# Substitutions in a minibinder against a Vibrionaceae Mga helix-turn-helix protein

A histidine stood at the edge of the target site, offering a ring that can both hydrogen-bond and pack, beside a patch rich in leucine and isoleucine. The target was an Mga helix-turn-helix domain-containing protein from Vibrionaceae, possibly a single domain of it, and the binder was a helical 77-residue miniprotein.

Target sequence: MHPNNKQLKLILEHLFKREEQRQLVEAVLSNKVSSVYEAEKRFGISPNTGTRHIKKYESHIEYLKSIGLKL

Starting binder: SGITVDEAVEETARIYRRKKKENGPPPPMKDVVAALFSIFRIKGGITDPNELSDAAFFAFLKLDDILEAEEAAEAAQ

Here is the predicted structure of the unmutated complex.
């Protein structure tokens, strides 16, 4: 994981306004769940939206790098 | 002592709004980030590269929220 723990917290708070969204992304990134589907069930996220959250996070990381922020 | 995060965000937001109004398209975000680094280095007096990067990172996320909200409000008019 490129971001340090402080940066990760700030990025997740910036991108996701609901705590369960942030928990889903953190759990998937940290391999605390075996699948995005498991994370959706665990954190009460609508089916088929967990992947969108992961893609949003990954796209934003690439954006931050592209504008000169160091991760 | 130099400058706070909120002050740097506000100064950079003013630069962004001015250039958007003057030039039509908003400035590229690379230039916005460069301005944040410059403000923290020069006005903030931050010389440590890791401290500078952390300050700019935090300030940019706050600035991005502010500018996104302004764009949404303008689109709603």
């Amino acid at each position: 994981m490129h971001p340090n723990n402080k940066q990760l917290k700030l990025i997740l708070e910036h991108l996701f306004k609901r705590e369960e969204q942030r928990q889903l992304v953190e759990a998937v990134l940290s391999n605390k769940v075996s699948s995005v589907y498991e994370a959706e069930k665990r954190f009460g996220i609508s089916p088929n939206t967990g992947t969108r959250h992961i893609k949003k996070y990954e796209s934003h990381i690439e954006y931050l790098k592209s504008i000169g922020l160091k991760l | 002592s130099g400058i706070t995060v909120d002050e740097a965000v506000e100064e950079t937001a003013r630069i962004y709004r001015r250039k958007k109004k003057e030039n039509g398209p908003p400035p590229p975000m690379k230039d916005v980030v460069a301005a944040l680094f410059s403000i923290f280095r020069i006005k903030g007096g931050i010389t440590d590269p890791n401290e500078l990067s952390d300050a700019a990172f935090f300030a940019f996320l706050k600035l991005d929220d502010i500018l996104e909200a302004e764009e949404a409000a303008e689109a709603a008019q």

At the start, Met29, Lys30 and Val33 of the binder's second helix gathered around target Ile67. On its third helix, Phe57, Phe58, Phe60 and Leu61 covered the hydrophobic patch, while Asp64 and Asp65 hydrogen-bonded to target His14. All structures and changes in binding were computed, and none was checked by experiment.

## Round 1: F37Y, F57M, F60Q

Together, F37Y, F57M and F60Q were computed to be strongly unfavorable, and no reliable pose emerged. Binder Phe57 and Phe60 had both covered target Leu64 and Leu69, while binder Phe37 lay at the margin. Losing two central rings probably hurt, though the effects were not separated.

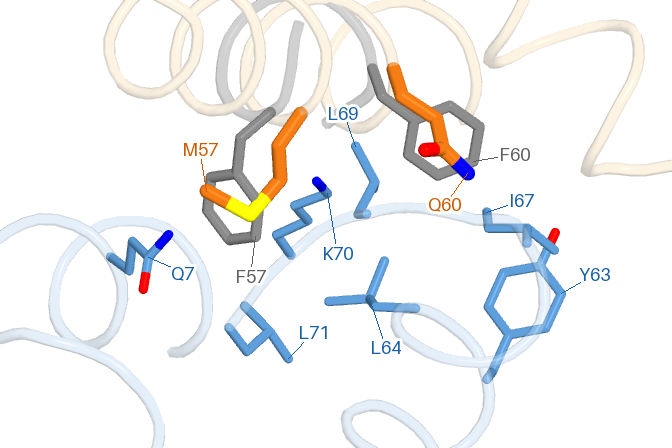
F57M and F60Q laid onto the earlier pose, with old side chains gray, new ones orange, and target Gln7, Tyr63, Leu64, Ile67 and Leu69 among those in blue. Here and below, any dashes link polar atoms that lie close in one sampled model; the text follows the consensus of the predictions, so the two can differ.

## Round 2: D65E

D65E was computed to be neutral and was not kept. The longer acid traded a hydrogen bond to target His14 for a salt bridge to target Lys17, while binder Phe57 lost contact with target Leu64. Gains and losses apparently cancelled.

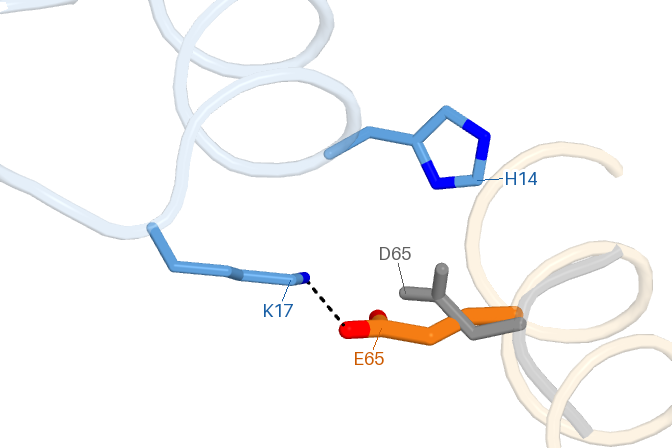
D65E with target His14 and Lys17.

## Round 3: S53N

Computed to be favorable, S53N gave a new best design so far. On the third helix, serine had only grazed target Lys70, whereas asparagine lay against that loop residue and hydrogen-bonded to its backbone. Binder Phe37 also settled onto target Leu69. The longer amide probably supplied reach that serine lacked.

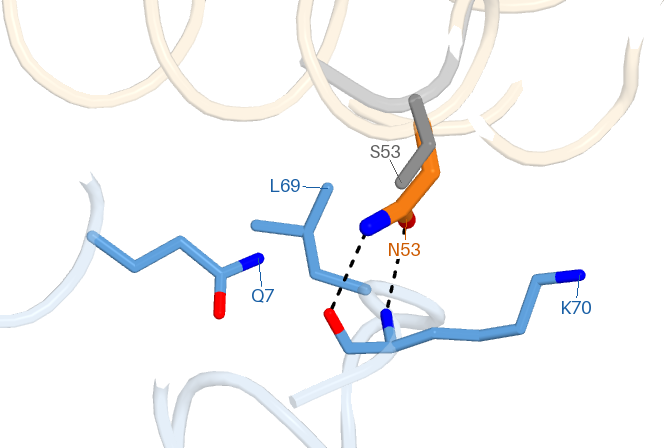
S53N with target Gln7, Leu69 and Lys70.

## Round 4: D64H

D64H was computed to be unfavorable. Aspartate had hydrogen-bonded to target His14 and rested against it, but histidine only brushed target His14 and Tyr63. The lost bond was the likely cost.

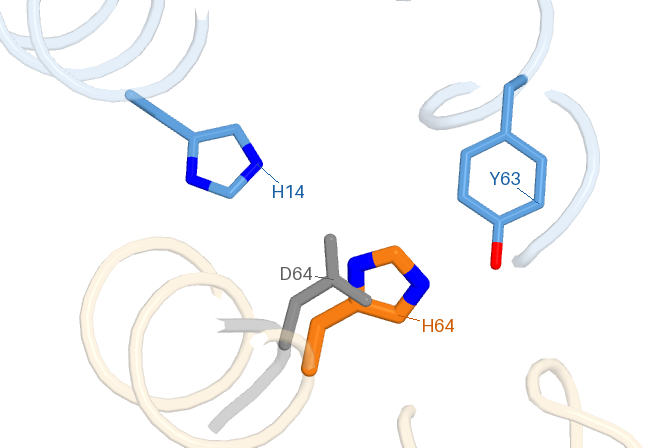
D64H with target His14 and Tyr63.

## Round 5: K30L, N53K, F58Q

The combination of K30L, N53K and F58Q was computed to be very unfavorable. The original residues had touched target Ile67, Lys70 and Leu10, respectively. Removing the asparagine may have contributed, but the complex was too uncertain to interpret.

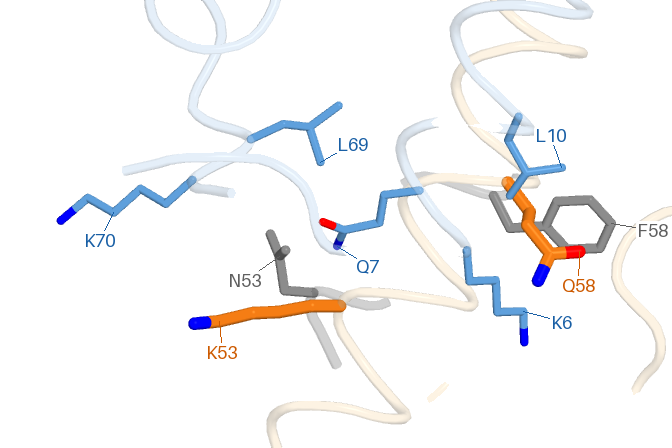
N53K and F58Q with target Lys6, Gln7, Leu10, Leu69 and Lys70.

## Round 6: N53M

On its own, N53M was computed to be unfavorable. Methionine lay against target Leu69 and Lys70 without the backbone hydrogen bond. Binder Asp54 gained a bond to target Gln7, but binder Phe37 and Phe57 lost target Leu69 and Leu10, respectively. Nonpolar contact seemed a poor replacement for the amide's bond.

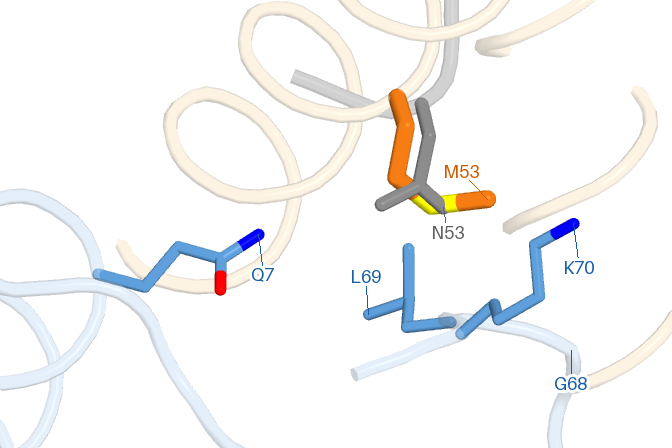
N53M with target Gln7, Gly68, Leu69 and Lys70.

## Round 7: D54L, F57Y, F60V

D54L, F57Y and F60V were computed to be highly unfavorable as a set, leaving no trustworthy pose. They removed an acid near target Gln7, added a hydroxyl to a ring in largely hydrophobic surroundings, and shrank the side chain over target Tyr63 and Leu64. Any of these could have been responsible.

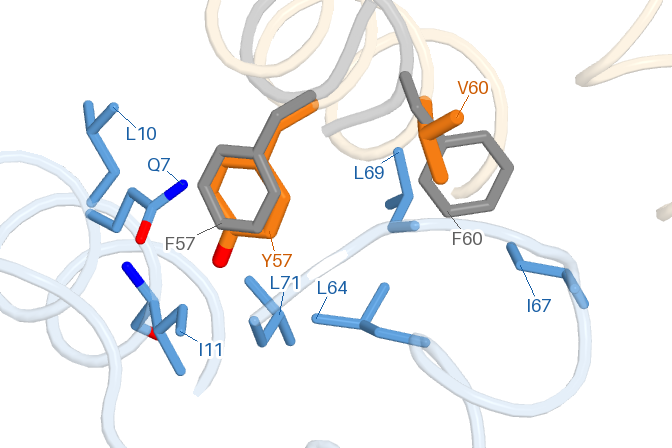
F57Y and F60V with target Gln7, Leu10, Ile11, Leu64, Ile67, Leu69 and Leu71.

## Round 8: F57L, F58K, D64H

F57L, F58K and D64H were computed to be strongly favorable, and all were carried forward with Asn53. Binder Leu57 touched only target Gln7 and Leu69, giving up the ring's contacts with target Leu10, Ile11, Leu64 and Leu71. Binder Lys58 still leaned on target Leu10, binder His64 skimmed target His14, and binder Asp54 gained a hydrogen bond to target Gln7.

These contacts did not readily explain so large a gain. Since D64H alone had been unfavorable, the benefit presumably came from positions 57 and 58 or from the combination, perhaps because losing the bulky rings let the helix seat better.

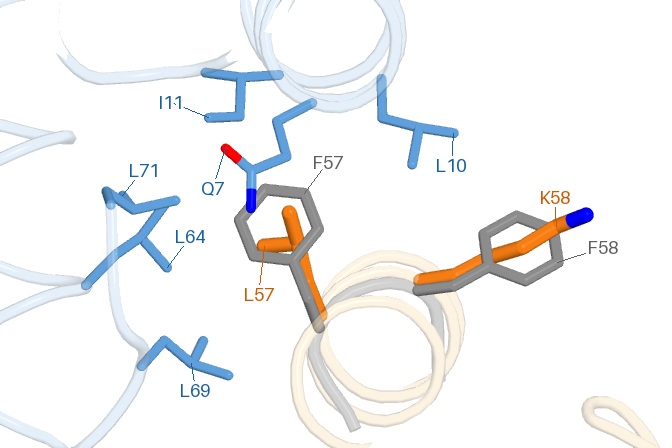
F57L and F58K with target Gln7, Leu10, Ile11, Leu64, Leu69 and Leu71.

## Round 9: F37Q, N53E, L61M

The joint effect of F37Q, N53E and L61M was computed to be very unfavorable, and the binder could not be placed reliably. Binder Asn53 had bonded to the target loop, and binder Leu61 had fitted against target Leu10, Ile11 and His14. Both ends of the interface may therefore have been disturbed.

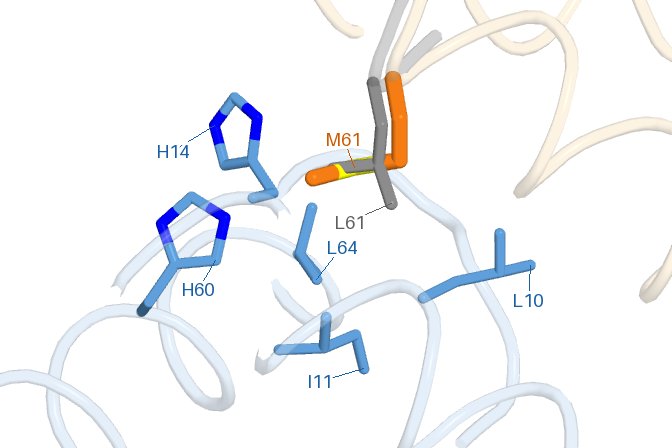
L61M with target Leu10, Ile11, His14, His60 and Leu64.

## Round 10: K30I, F37Y, F60D

K30I, F37Y and F60D were computed to be strongly unfavorable. Binder positions 30 and 37 remained marginal. Binder Asp60 hydrogen-bonded to target Tyr63 but no longer reached target Leu64, and binder Met29 and Val33 lost contacts along target Ile67 to Leu69. A carboxylate is costly to bury, making F60D the likeliest cause, although binder Lys58 also came close to the like charge of target Lys6.

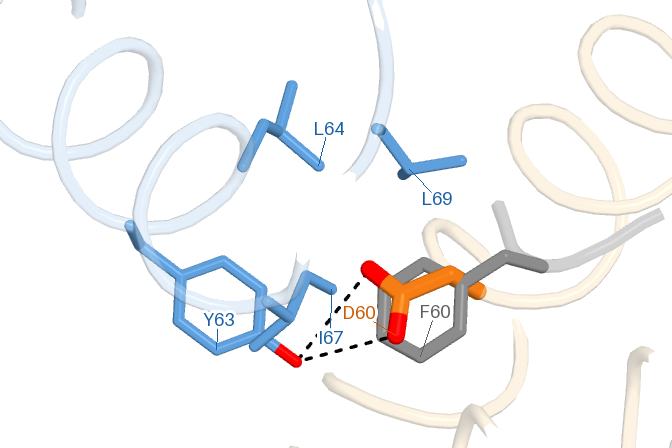
F60D with target Tyr63, Leu64, Ile67 and Leu69.

## Round 11: L57V

The single substitution L57V was computed to be unfavorable. Valine kept the contact with target Leu69 but fell short of target Gln7. Its shorter reach, and perhaps its lower helix propensity, suggested a limit to how far this side chain could be trimmed.

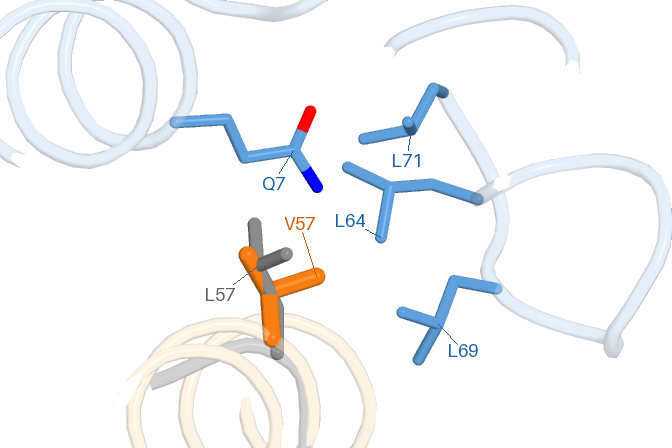
L57V with target Gln7, Leu64, Leu69 and Leu71.

## Round 12: V33W, L57V, L61N

Combining V33W, L57V and L61N was computed to be highly unfavorable and gave no dependable pose. Beyond the cost already seen for valine, tryptophan may have crowded target Ile67 to Leu69, and asparagine would be a poor partner for target Leu10 and Ile11.

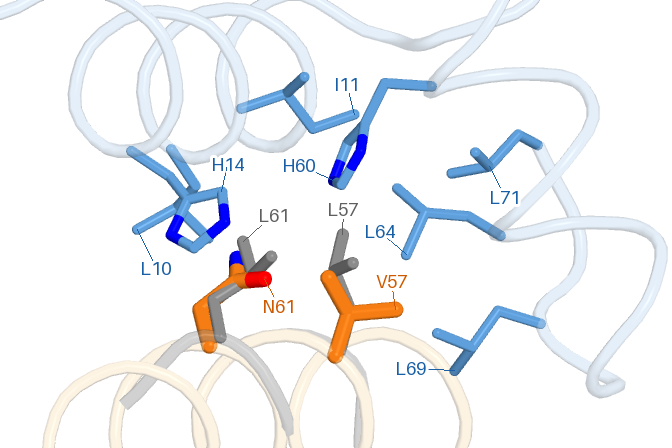
L61N and L57V laid onto the earlier pose, with target Leu10, Ile11, His14, Leu64 and Leu69.

## Round 13: D6E, K58S, H64E

D6E, K58S and H64E were computed to make little difference and were not retained. Binder Glu64 hydrogen-bonded to target His14 and Tyr63, while binder Ser58 nearly lost touch with target Leu10, so the two may have offset each other. Position 6, on the binder's first helix, had no steady contact with either acid in place.

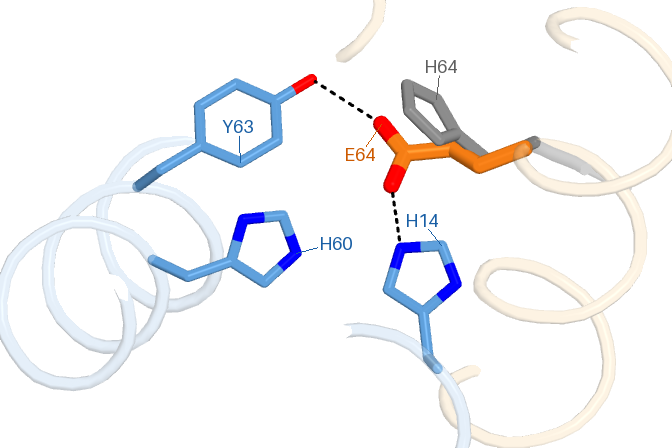
H64E with target His14, His60 and Tyr63.

## Round 14: V33K

V33K was computed to be unfavorable. Lysine met target Ile67, Gly68 and Leu69 as valine had, but binder Met29 came away from target Ile67. A long, charged side chain probably suited this nonpolar stretch less well than a compact hydrophobic one.

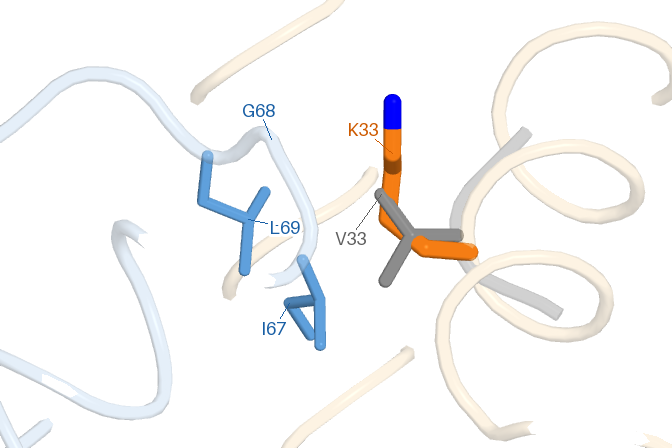
V33K with target Ile67, Gly68 and Leu69.

## Round 15: H64K

With H64K the computed effect was neutral, and histidine stayed. Lysine made only glancing contact with target His14 and Tyr63, and binder Val33 lost target Gly68. Histidine had also been loosely engaged, so there was probably little to lose.

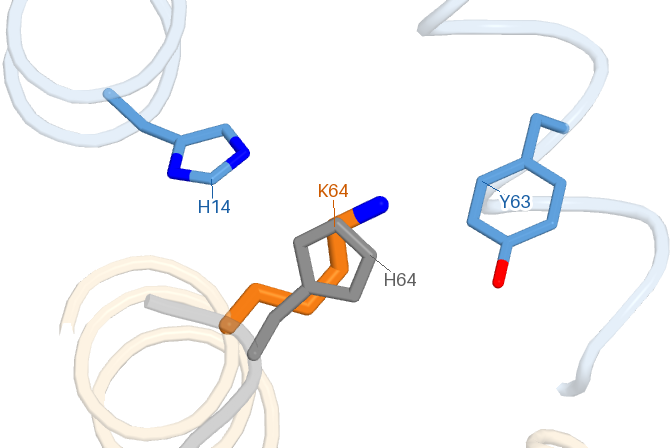
H64K with target His14 and Tyr63.

## Round 16: A56V, L57F, L61Y

Taken together, A56V, L57F and L61Y were computed to be very unfavorable. Binder Val56 stayed peripheral, binder Phe57 regained target Ile11, Leu64 and Leu71, and binder Tyr61 exchanged contact with target Ile11 for a hydrogen bond to target His60. Meanwhile binder Asp54, Lys58 and Phe60 lost their hold on target Gln7, Leu10 and Tyr63, respectively. The added bulk may have kept the helix from lying flush.

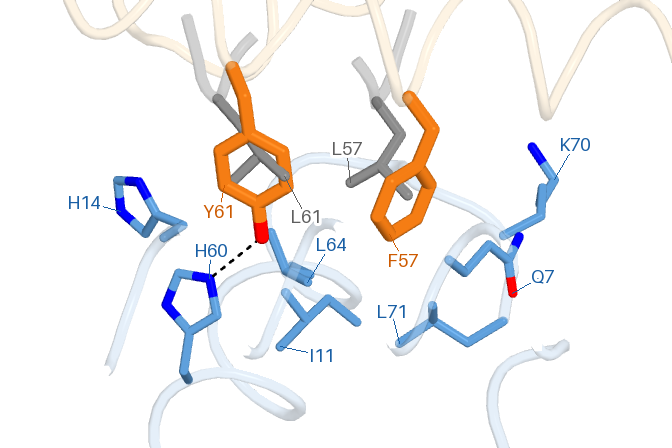
L57F and L61Y with target Gln7, Ile11, His14, His60, Leu64 and Leu71.

## Round 17: S38E, N50D, D65P

S38E, N50D and D65P were computed to be favorable and entered the best design so far. Binder Asp50 formed a salt bridge with target Lys70, where asparagine had made no lasting contact. Binder Pro65 rested against target His14 in place of a hydrogen bond, and binder His64 gained contact with target Tyr63. Binder Glu38, like the serine, had no steady partner. Either end of the third helix could have supplied the gain.

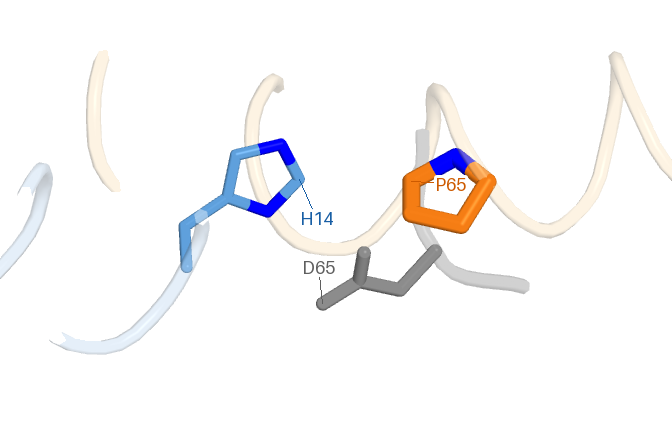
D65P with target His14.

## Round 18: K30T, L57I, F60H

The set of K30T, L57I and F60H was computed to be unfavorable. Binder Thr30 and Ile57 kept their predecessors' partners, but binder His60 lost target Leu64. Binder Met29 and Phe37 also left target Tyr63 and Leu69, respectively, although binder His64 gained a hydrogen bond to that tyrosine. The smaller, more polar ring at position 60 was a plausible cause.

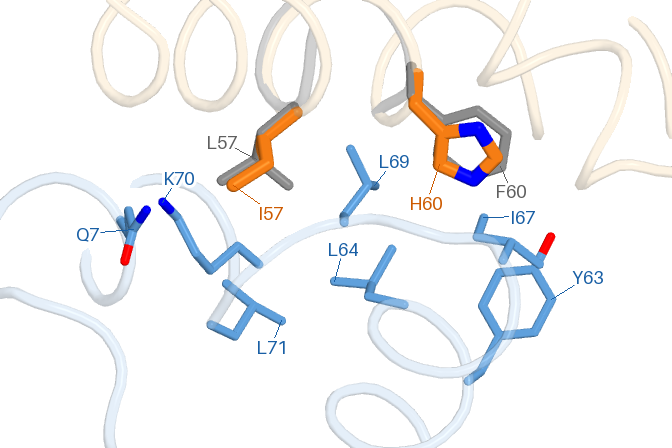
F60H and L57I with target Gln7, Tyr63, Leu64, Ile67 and Leu69.

## Round 19: D50Q

D50Q was computed to be neutral, so aspartate remained. Glutamine gave up the salt bridge to target Lys70 and only grazed target Asn4 and Gln7. The bridge therefore seemed to add little, hinting that the gain in round 17 arose elsewhere.

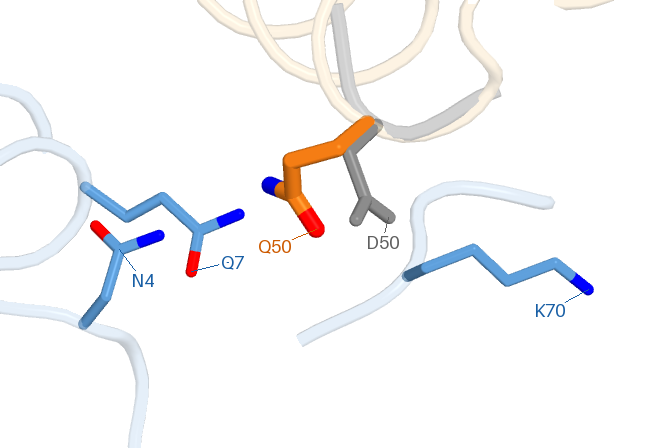
D50Q with target Asn4, Gln7 and Lys70.

## The final design

The best design overall came from round 17 and carried S38E, N50D, S53N, F57L, F58K, D64H and D65P. It was computed to be far more favorable than the start, with a confidently modelled interface.

Final binder: SGITVDEAVEETARIYRRKKKENGPPPPMKDVVAALFEIFRIKGGITDPDELNDAALKAFLKLHPILEAEEAAEAAQ

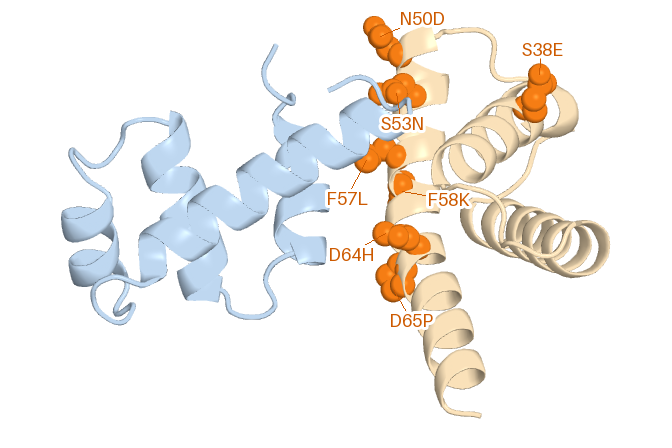
The final complex, with the target pale blue, the binder pale orange and side chains that differ from the start as orange spheres.

## What this target wants from a binder

The predictions favored a hydrophobic center of moderate bulk. Binder Leu57 met target Gln7 and Leu69, binder Phe60 covered target Tyr63, Leu64, Ile67 and Leu69, and binder Leu61 lay against target Leu10, Ile11 and His14. From the binder's second helix, Met29, Lys30, a compact Val33 and Phe37 covered target Ile67 to Leu69.

Around that center, the clearest polar preference was for asparagine at binder position 53, bonded to the backbone of target Lys70. Binder Lys58, Pro65 and the Asp54 hydrogen bond accompanied gains but were never shown to cause them. Aspartate beat histidine at binder position 64 early on, yet later designs tolerated histidine, lysine or glutamate there. Peripheral salt bridges brought little predicted benefit.

The changes to avoid in the binder were lysine at 33, methionine at 53 and valine at 57. Every variant that replaced binder Phe60 or Leu61 was also computed to be unfavorable, so the predictions favored keeping both, although those substitutions always came with others.